The target is a putative toxin-antitoxin system toxin component, PIN family, from unclassified Elusimicrobiota, possibly just one domain of it.

Target sequence: MRIVLDTNVLVSAALYPRRPMGRILLLAADGRLQVFVSPFVLWELERVLARPKIGFEPGKIRETLEALKEVAHVVQPKTKVDVIASHEPDNRILECALAAKADVLVTGDLKDIRPLGRFEGIEILTPREFLYKYFPPT

Starting minibinder sequence: MLSEEEKKEILRDAKRKMRESGNYALLAKQIKEEALRRFAGNEADSEDVKEAFRRFVDEMIEELYREEQ

This is the structural model for those sequences.
Amino acid sequence: MRIVLDTNVLVSAALYPRRPMGRILLLAADGRLQVFVSPFVLWELERVLARPKIGFEPGKIRETLEALKEVAHVVQPKTKVDVIASHEPDNRILECALAAKADVLVTGDLKDIRPLGRFEGIEILTPREFLYKYFPPT
Amino acid sequence: MLSEEEKKEILRDAKRKMRESGNYALLAKQIKEEALRRFAGNEADSEDVKEAFRRFVDEMIEELYREEQ
């Protein structure tokens, strides 16, 4: 199963390993999922981790990005998307999902991304919705 | 080939590392690399390490659901 995680999901995974977002990346590291990122997503993650409120040291940011690249696949978007007017950079995550041929886009954005529900055959779910649907309790 | 006790040691180590680390991406890499280094030896079968890591991941998902109950 091919998935894309939005940047905020990746930030939360880097900060809070006990939250659902970190658990999803463990599934990828075990080979149960293929996670995809784009250069824009990696750049945005780096920028967010460097913000004063988060304050990762440059060395920790580098290690985080390197570890993510070992778990995830990097794709190069080739199609422009312009369906989210309220927050234009969110279109870059949709472009990543298209380039990845993602089955699911996993997002924490309940305002601009999740309300789409589905985009070009790509299912849009929150981290919790994703885990309950595809990795339910036994 | 690793014994069940050795696989349980990998699992305990992974849980300890998760408590000590605030960075999931680095954590997953560190757990797998240390387990392979500690128990792989002379290009020993890595399937046991993969199985132990899978058990760890299963437990982490189950723990999430228990905490949400």

All structures and outcomes here are computed predictions about the binding interface, not measurements.

What happens when the binder takes p.Tyr24Glu, p.Arg54His and p.Tyr65Glu? Its Tyr24, in helix 2, rests against target Pro17, Gly22 and Leu26. In helix 3, its Arg54 forms a salt bridge with target Asp30, and its Tyr65 lies against target Tyr132 and Phe135.

The candidate ranks far lower than the start, and no reliable complex emerges. Trading both aromatic rings for charges may remove too much nonpolar contact from this arrangement, though no single edit can be blamed.

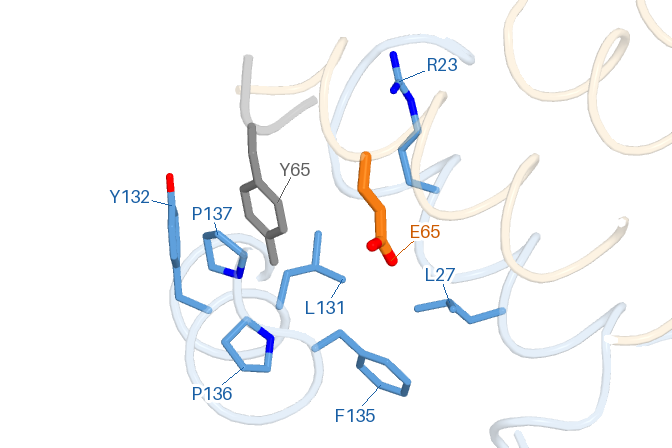
The edit p.Tyr65Glu laid onto the earlier pose near target Tyr132 and Phe135, with the old side chain gray, the new one orange and target residues blue. The close-ups each come from a single predicted structure, whose polar contacts are dashed; the text goes by what most predictions agree on, which may be fewer bonds.

How does p.Arg54His fare alongside p.Glu33Arg? Binder Glu33, in helix 2, sits near the like-charged target Glu70, while binder Arg54 pairs with target Asp30 but also approaches target Arg32.

The ranking is essentially unchanged, so the start is kept. Binder His54 hydrogen-bonds to target Asp30 and Arg32, and binder Arg33 finds no lasting partner. Relief from repulsion may offset the lost salt bridge.

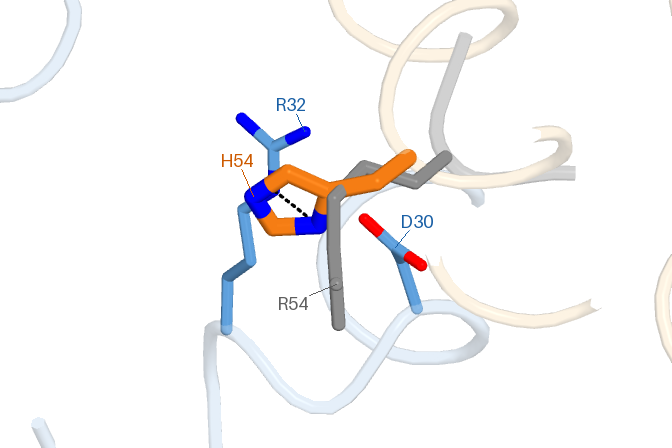
The edit p.Arg54His beside target Asp30 and Arg32.

What about p.Arg54Lys, p.Glu63Met and p.Glu68Phe, all in helix 3? The original binder residues form salt bridges with target Asp30, Arg23 and Arg128, respectively.

Predicted binding is far weaker, with no dependable placement of the binder. Lysine keeps the positive charge, but methionine and phenylalanine cannot pair with arginine as glutamate does, which may leave this arrangement poorly anchored.

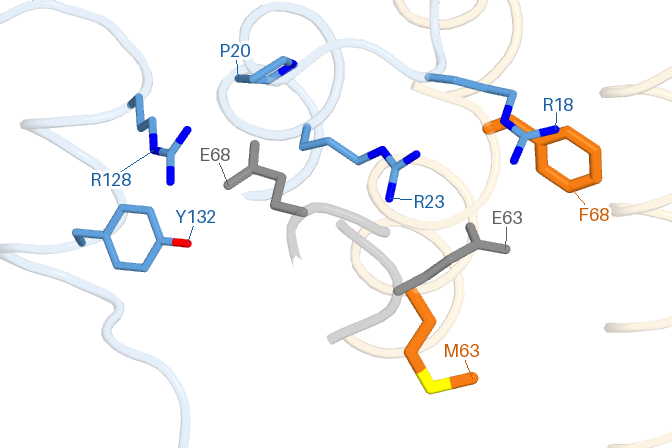
The edits p.Glu68Phe and p.Glu63Met laid onto the earlier pose near target Arg23, Arg128 and Tyr132.

Does combining p.Met18Phe with p.Glu33Arg make a difference? Binder Met18, in helix 1, has no consistent target contact, and binder Glu33 is close to target Glu70.

This candidate ranks about level with the start and is set aside. Binder Phe18 reaches target Arg18 and Leu26, while binder Arg33 again has no partner. The added contact brings no evident gain.

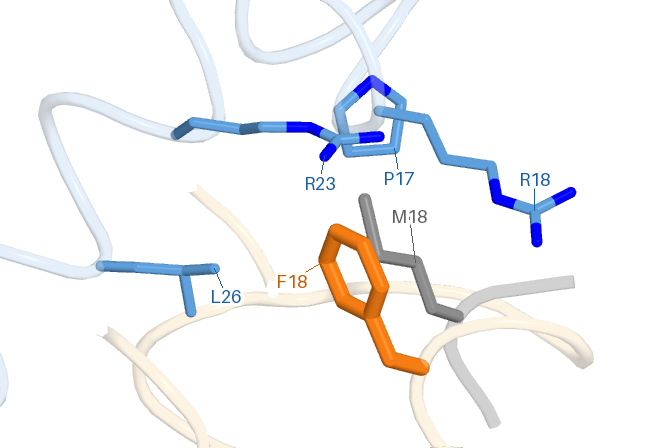
The edit p.Met18Phe among target Pro17, Arg18, Arg23 and Leu26.

What follows from p.Ala25Leu, p.Lys29Ala and p.Met60Leu? In helix 2, binder Ala25 makes no regular contact and binder Lys29 forms a salt bridge with target Glu70. In helix 3, binder Met60 touches target Leu26 and hydrogen-bonds through its backbone to target Arg23.

The candidate ranks far higher and becomes the best design so far. The binder shifts: its Leu25 nestles against target Leu25, Thr64 and Leu68, its Ala29 meets target Ala67, and its Leu60 stays against target Leu26. Binder Tyr24 also gains a backbone hydrogen bond to target Ala13. Filling a largely nonpolar patch plausibly outweighs the salt bridges lost to target Glu70 and Arg23, but the edits share the credit.

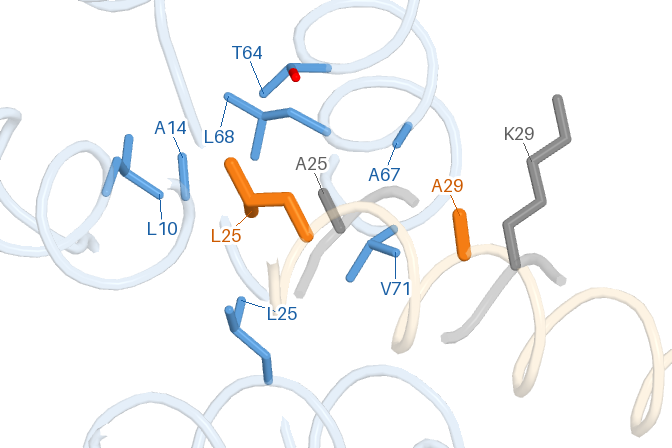
The edits p.Ala25Leu and p.Lys29Ala near target Leu25, Thr64, Ala67 and Leu68.

On this new background, what do p.Ile31Phe, p.Asp58Lys, p.Leu60Ile and p.Tyr65Phe do? Binder Ile31, in helix 2, touches target Leu26 and Ala29. In helix 3, binder Asp58 pairs with target Arg32, binder Leu60 meets target Leu26, and binder Tyr65 now has no stable contact.

The set is predicted to destabilize the complex greatly, leaving its geometry uncertain. Lysine would face a like charge at target Arg32, and a ring at binder position 31 may be too bulky.

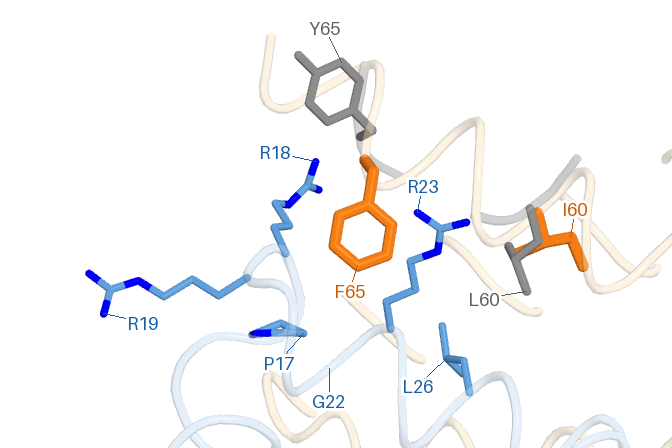
The edits p.Tyr65Phe and p.Leu60Ile near target Pro17, Arg23 and Leu26.

How do p.Met18Phe and p.Leu60Phe compare with the best design so far? Binder Met18 now touches target Pro17, and binder Leu60 touches target Leu26.

They rank worse. Each ring keeps its predecessor's partner, but binder Ile31 loses touch with target Ala29. The extra bulk may disturb neighboring packing without reaching anything new.

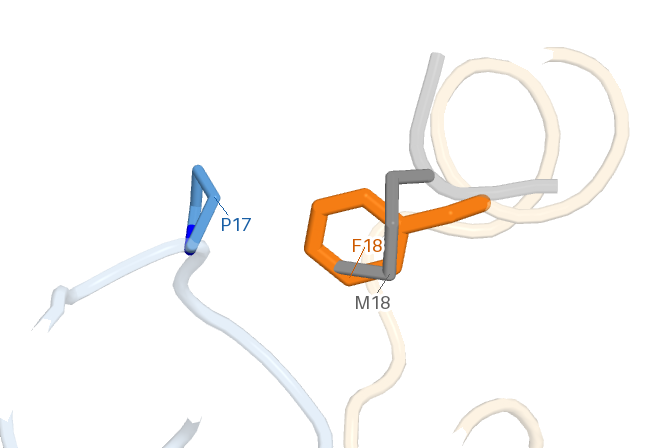
The edit p.Met18Phe beside target Pro17.

What is the effect of p.Asn23Ser, p.Leu26Ile, p.Ala29Ser and p.Ile61Lys? The binder's loop residue Asn23 touches target Ala14 and hydrogen-bonds to target Thr64. Its Leu26 and Ala29, in helix 2, meet target Glu63 and Ala67, respectively, and its Ile61, in helix 3, lies against target Arg23 and Leu26.

Predicted binding weakens sharply, and the model cannot place the binder with confidence. Serine may be too short to replace asparagine, while lysine brings positive charge next to target Arg23.

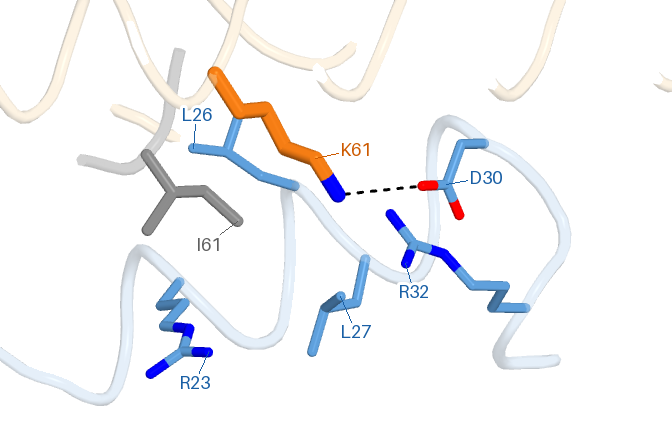
The edit p.Ile61Lys near target Arg23, Leu26 and Leu27.

Where does a candidate with p.Gly22Val, p.Tyr24Leu, p.Leu25Ile and p.Tyr65Asn land? The binder's loop residue Gly22 skims target Ala13 through Pro17. Its Tyr24 contacts target Ala13, Pro17 and Gly22, its Leu25 fills the patch at target Leu25, Thr64 and Leu68, and its Tyr65 lacks a regular partner.

It lands far lower in the ranking. Binder Ile25 still occupies the patch, and binder Asn65 hydrogen-bonds to target Arg23. However, binder Val22 only grazes target Pro17, binder Leu24 loses packing against target Ala13, and binder Ile61 loses target Arg23 and Leu26. A side chain at position 22 may hinder the loop's close approach.

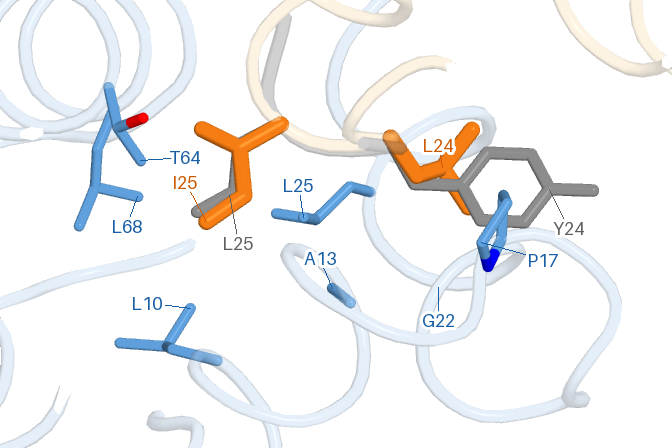
The edits p.Leu25Ile and p.Tyr24Leu among target Ala13, Pro17, Leu25 and Leu68.

What if the edits are p.Met18Tyr, p.Gly22Met, p.Leu26Arg and p.Leu60Trp? Binder Met18 and Gly22 lie by target Pro17, binder Leu26 by target Glu63, and binder Leu60 by target Leu26.

The candidate ranks far worse and yields no trustworthy binding arrangement. Every replacement is larger, so crowding is a reasonable guess, even though arginine could in principle pair with target Glu63.

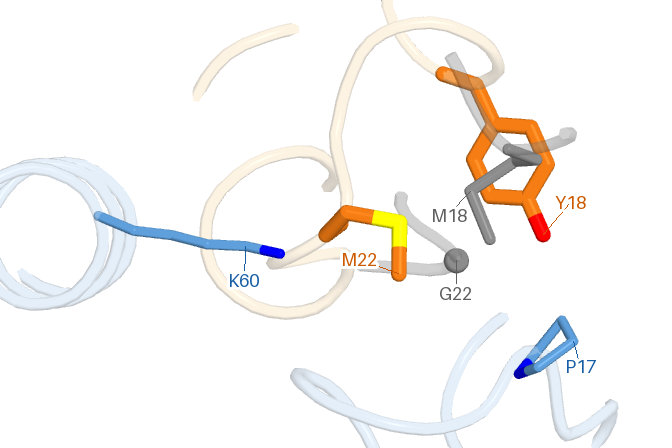
The edits p.Met18Tyr and p.Gly22Met laid onto the earlier pose near target Pro17 and Lys60.

How much do p.Lys17Arg and p.Asn23Gly matter? Binder Lys17, in helix 1, has no persistent contact, whereas binder Asn23 engages target Ala14 and Thr64.

Predicted binding is much weaker. Binder Arg17 remains unengaged, binder Gly23 merely brushes target Pro17, and the binder moves, separating its Tyr24 from target Ala13. Glycine cannot supply the side-chain hydrogen bond to target Thr64, which makes it the likelier cause.

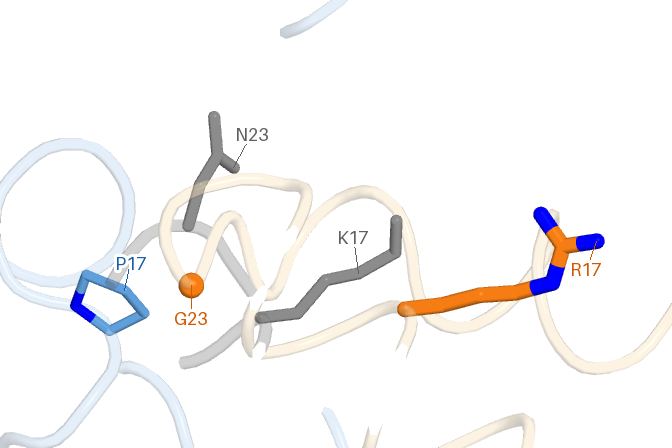
The edits p.Asn23Gly and p.Lys17Arg with target Pro17, the old binder laid onto the new pose.

What comes of p.Leu26Arg, p.Ile31Gly and p.Lys32Arg in helix 2? Binder Leu26 touches target Glu63, and binder Ile31 touches target Leu26 and Ala29. Binder Lys32 rests against target Ala29 and hydrogen-bonds to the backbone of target Glu70.

A large destabilization of the complex is predicted, with no settled position for the binder. Glycine removes a nonpolar side chain and tends to loosen helices, though either arginine could also contribute.

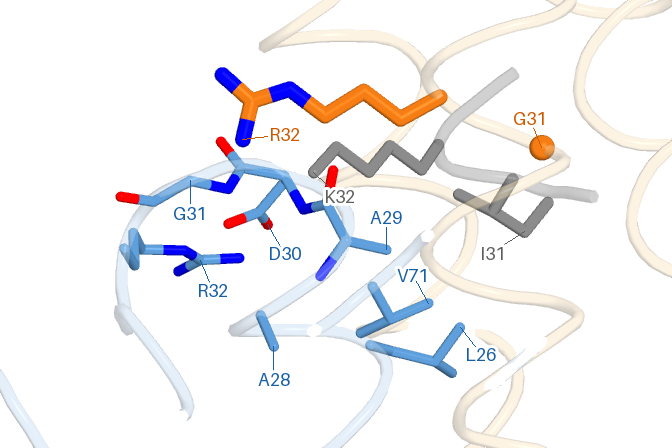
The edits p.Lys32Arg and p.Ile31Gly laid onto the earlier pose near target Leu26, Ala29 and Val71.

What does p.Arg54His do together with p.Glu68Leu? Binder Arg54 now lies against target Asp30 and Arg32 without a salt bridge, and binder Glu68 touches target Pro17.

The pair ranks higher, giving a new best design so far. Binder His54 hydrogen-bonds to the backbone of target Asp30 and avoids the like-charge pairing with target Arg32. Binder Leu68 keeps target Pro17 and adds a backbone hydrogen bond to target Arg18, although binder Leu60 loses target Leu26. Reduced repulsion and a nonpolar neighbor for proline could both help.

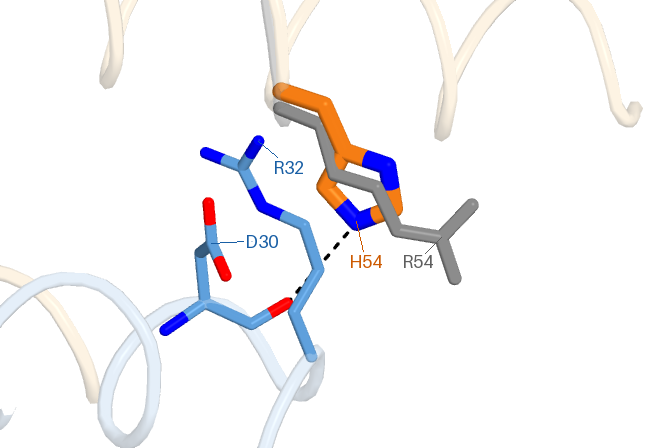
The edit p.Arg54His next to target Asp30 and Arg32.

How does that design respond to p.Leu25Asn, p.Asp58Glu and p.Tyr65His? Binder Leu25 sits against target Leu25, Thr64 and Leu68, and binder Asp58 pairs with target Arg32. Binder Tyr65 now lies along target Arg18 to Pro20, hydrogen-bonding to nearby backbone.

Its ranking falls far lower, and the docking becomes unreliable. A polar amide in the nonpolar patch is a plausible cause, although the other edits are not tested separately.

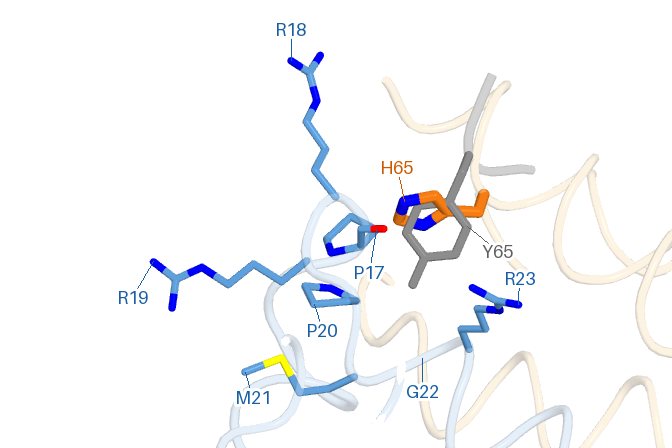
The edit p.Tyr65His laid onto the earlier pose beside target Arg18, Arg19, Pro20 and Arg23.

What results from p.Leu25Val, p.Ala28Met and p.Gln69Ile? In helix 2, binder Leu25 occupies the same patch, and binder Ala28 fits against target Leu25 and Val71. The binder's terminal Gln69 only grazes target Arg18.

Predicted binding is far weaker, and no convincing complex forms in the model. Valine may underfill the patch, while methionine may overfill the space that suits alanine.

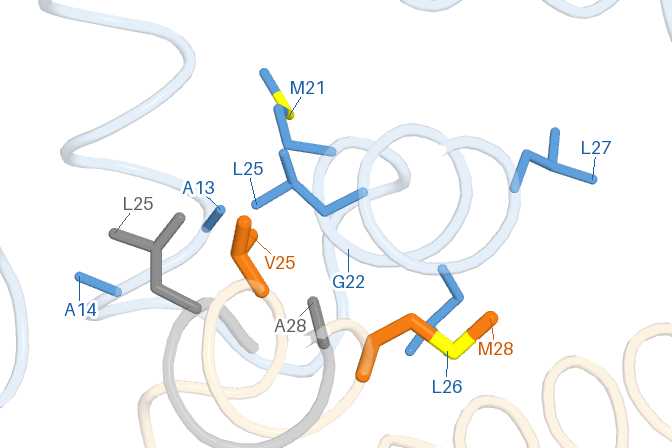
The edits p.Leu25Val and p.Ala28Met laid onto the earlier pose near target Ala13, Leu25 and Leu26.

How does the binder fare with p.Ser21Tyr, p.Leu26Asp, p.Ala28Leu and p.Val57Tyr? Its Ser21, in helix 1, skims target Ala14 and Lys60, and its Leu26 touches target Glu63. Its Ala28 meets target Leu25 and Val71, and its Val57, in helix 3, meets target Leu26 and Asp30.

This candidate ranks far worse, with its placement left in doubt. Aspartate would face a like charge at target Glu63, and the other edits add bulk where room seems limited.

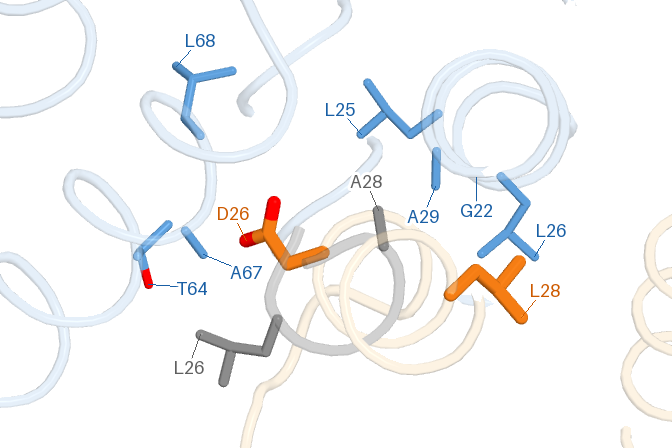
The edits p.Ala28Leu and p.Leu26Asp laid onto the earlier pose near target Leu25, Thr64 and Ala67.

What about p.Ser21Asp, p.Gly22Glu, p.Leu25Trp and p.Asp58Ser? Binder Ser21 and Gly22 lightly touch the target around its Ala14, binder Leu25 fills the nonpolar patch, and binder Asp58 pairs with target Arg32.

These edits are predicted to destabilize the complex severely, and no credible arrangement remains. Tryptophan may be too large, glutamate may crowd the loop, and serine cannot form the salt bridge.

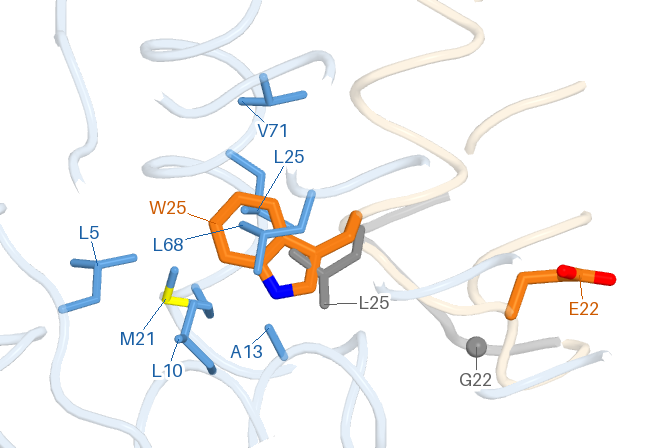
The edits p.Leu25Trp and p.Gly22Glu near target Leu10, Ala13, Leu25 and Leu68.

Where do p.Ser3Thr, p.Leu11Ile, p.Glu33Arg and p.Tyr65Glu leave the design? Binder Ser3 near the N-terminus, Leu11 in helix 1 and Glu33 in helix 2 have no regular target contacts. Binder Tyr65 lies along target Arg18 to Pro20 and hydrogen-bonds to the backbone of target Arg19, Gly22 and Arg23.

Predicted binding is stronger, and this becomes the best design so far. Binder Arg33 forms a salt bridge with target Glu70, and binder Glu65 forms one with target Arg23. Binder Thr3 and Ile11 stay unengaged, and binder Leu25 loses target Leu68. The charge pairs probably explain the gain. Both charged edits appeared earlier in candidates that brought no benefit, so their value seems to depend on the shifted pose or the accompanying edits.

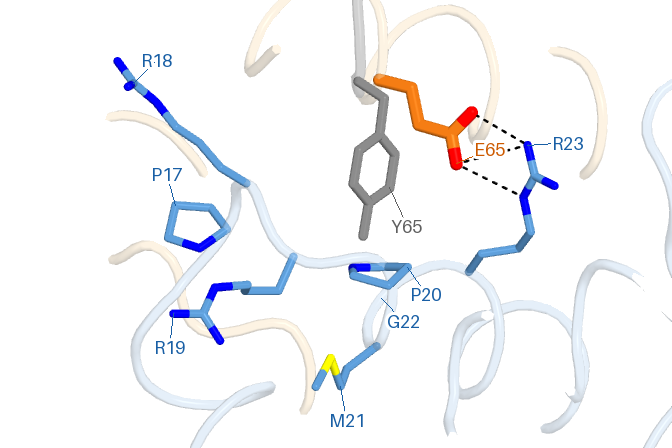
The edit p.Tyr65Glu beside target Arg18, Arg19, Pro20 and Arg23.

What changes with p.Lys7Ala, p.Lys8Arg and p.Tyr24Glu? The binder's two lysines, in helix 1, have no lasting target contacts. Its Tyr24 touches target Ala13, Pro17, Gly22 and Leu26, with a backbone hydrogen bond to target Ala13.

The ranking hardly moves, and the edits are not carried forward. Binder Ala7 and Arg8 remain unengaged. Binder Glu24 loses target Leu26 but keeps the other contacts and hydrogen-bonds to the backbone of target Arg18 and Gly22. Those bonds may compensate for the missing ring.

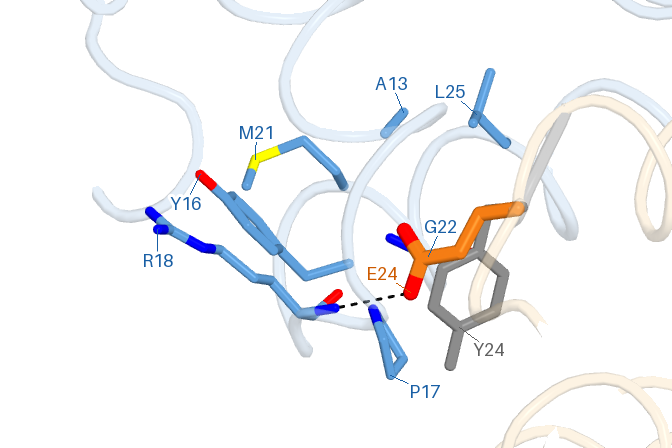
The edit p.Tyr24Glu among target Ala13, Pro17, Arg18 and Gly22.

The best design overall carries p.Ser3Thr, p.Leu11Ile, p.Ala25Leu, p.Lys29Ala, p.Glu33Arg, p.Arg54His, p.Met60Leu, p.Tyr65Glu and p.Glu68Leu. It ranks far higher than the start, and its interface is predicted with confidence.

Its sequence is: MLTEEEKKEIIRDAKRKMRESGNYLLLAAQIKREALRRFAGNEADSEDVKEAFHRFVDELIEELERELQ

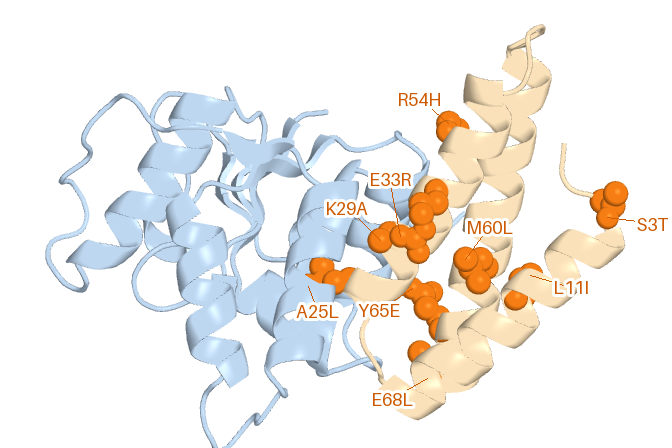
The whole final complex, with the target pale blue, the binder pale orange and side chains that differ from the start as orange spheres.

For this target, the predictions favor a close, largely nonpolar fit along binder helix 2. That means leucine at binder position 25 against target Leu25 and Thr64, leucine at 26 beside target Glu63, and small alanines at 28 and 29 facing target Val71 and Ala67. Binder Leu27, Ile31, Val57 and Ile61 cover target Leu26. In the loop, the favored binder residues are Gly22 and Asn23, the latter hydrogen-bonding to target Thr64. Binder position 24 keeps its backbone bond to target Ala13 with either tyrosine or glutamate.

Around this core, the predictions favor complementary charges: binder Arg33 for target Glu70, binder Asp58 for target Arg32, and binder Glu65 for target Arg23. Histidine suits binder position 54 beside target Asp30 and Arg32, as leucine suits 68 beside target Pro17. They disfavor added bulk at binder positions 22, 28 and 60, polar or differently sized residues at 25, loss of the Asn23 side chain, and like charges facing the target. Because every candidate combines edits, these preferences are inferences from the pattern as a whole.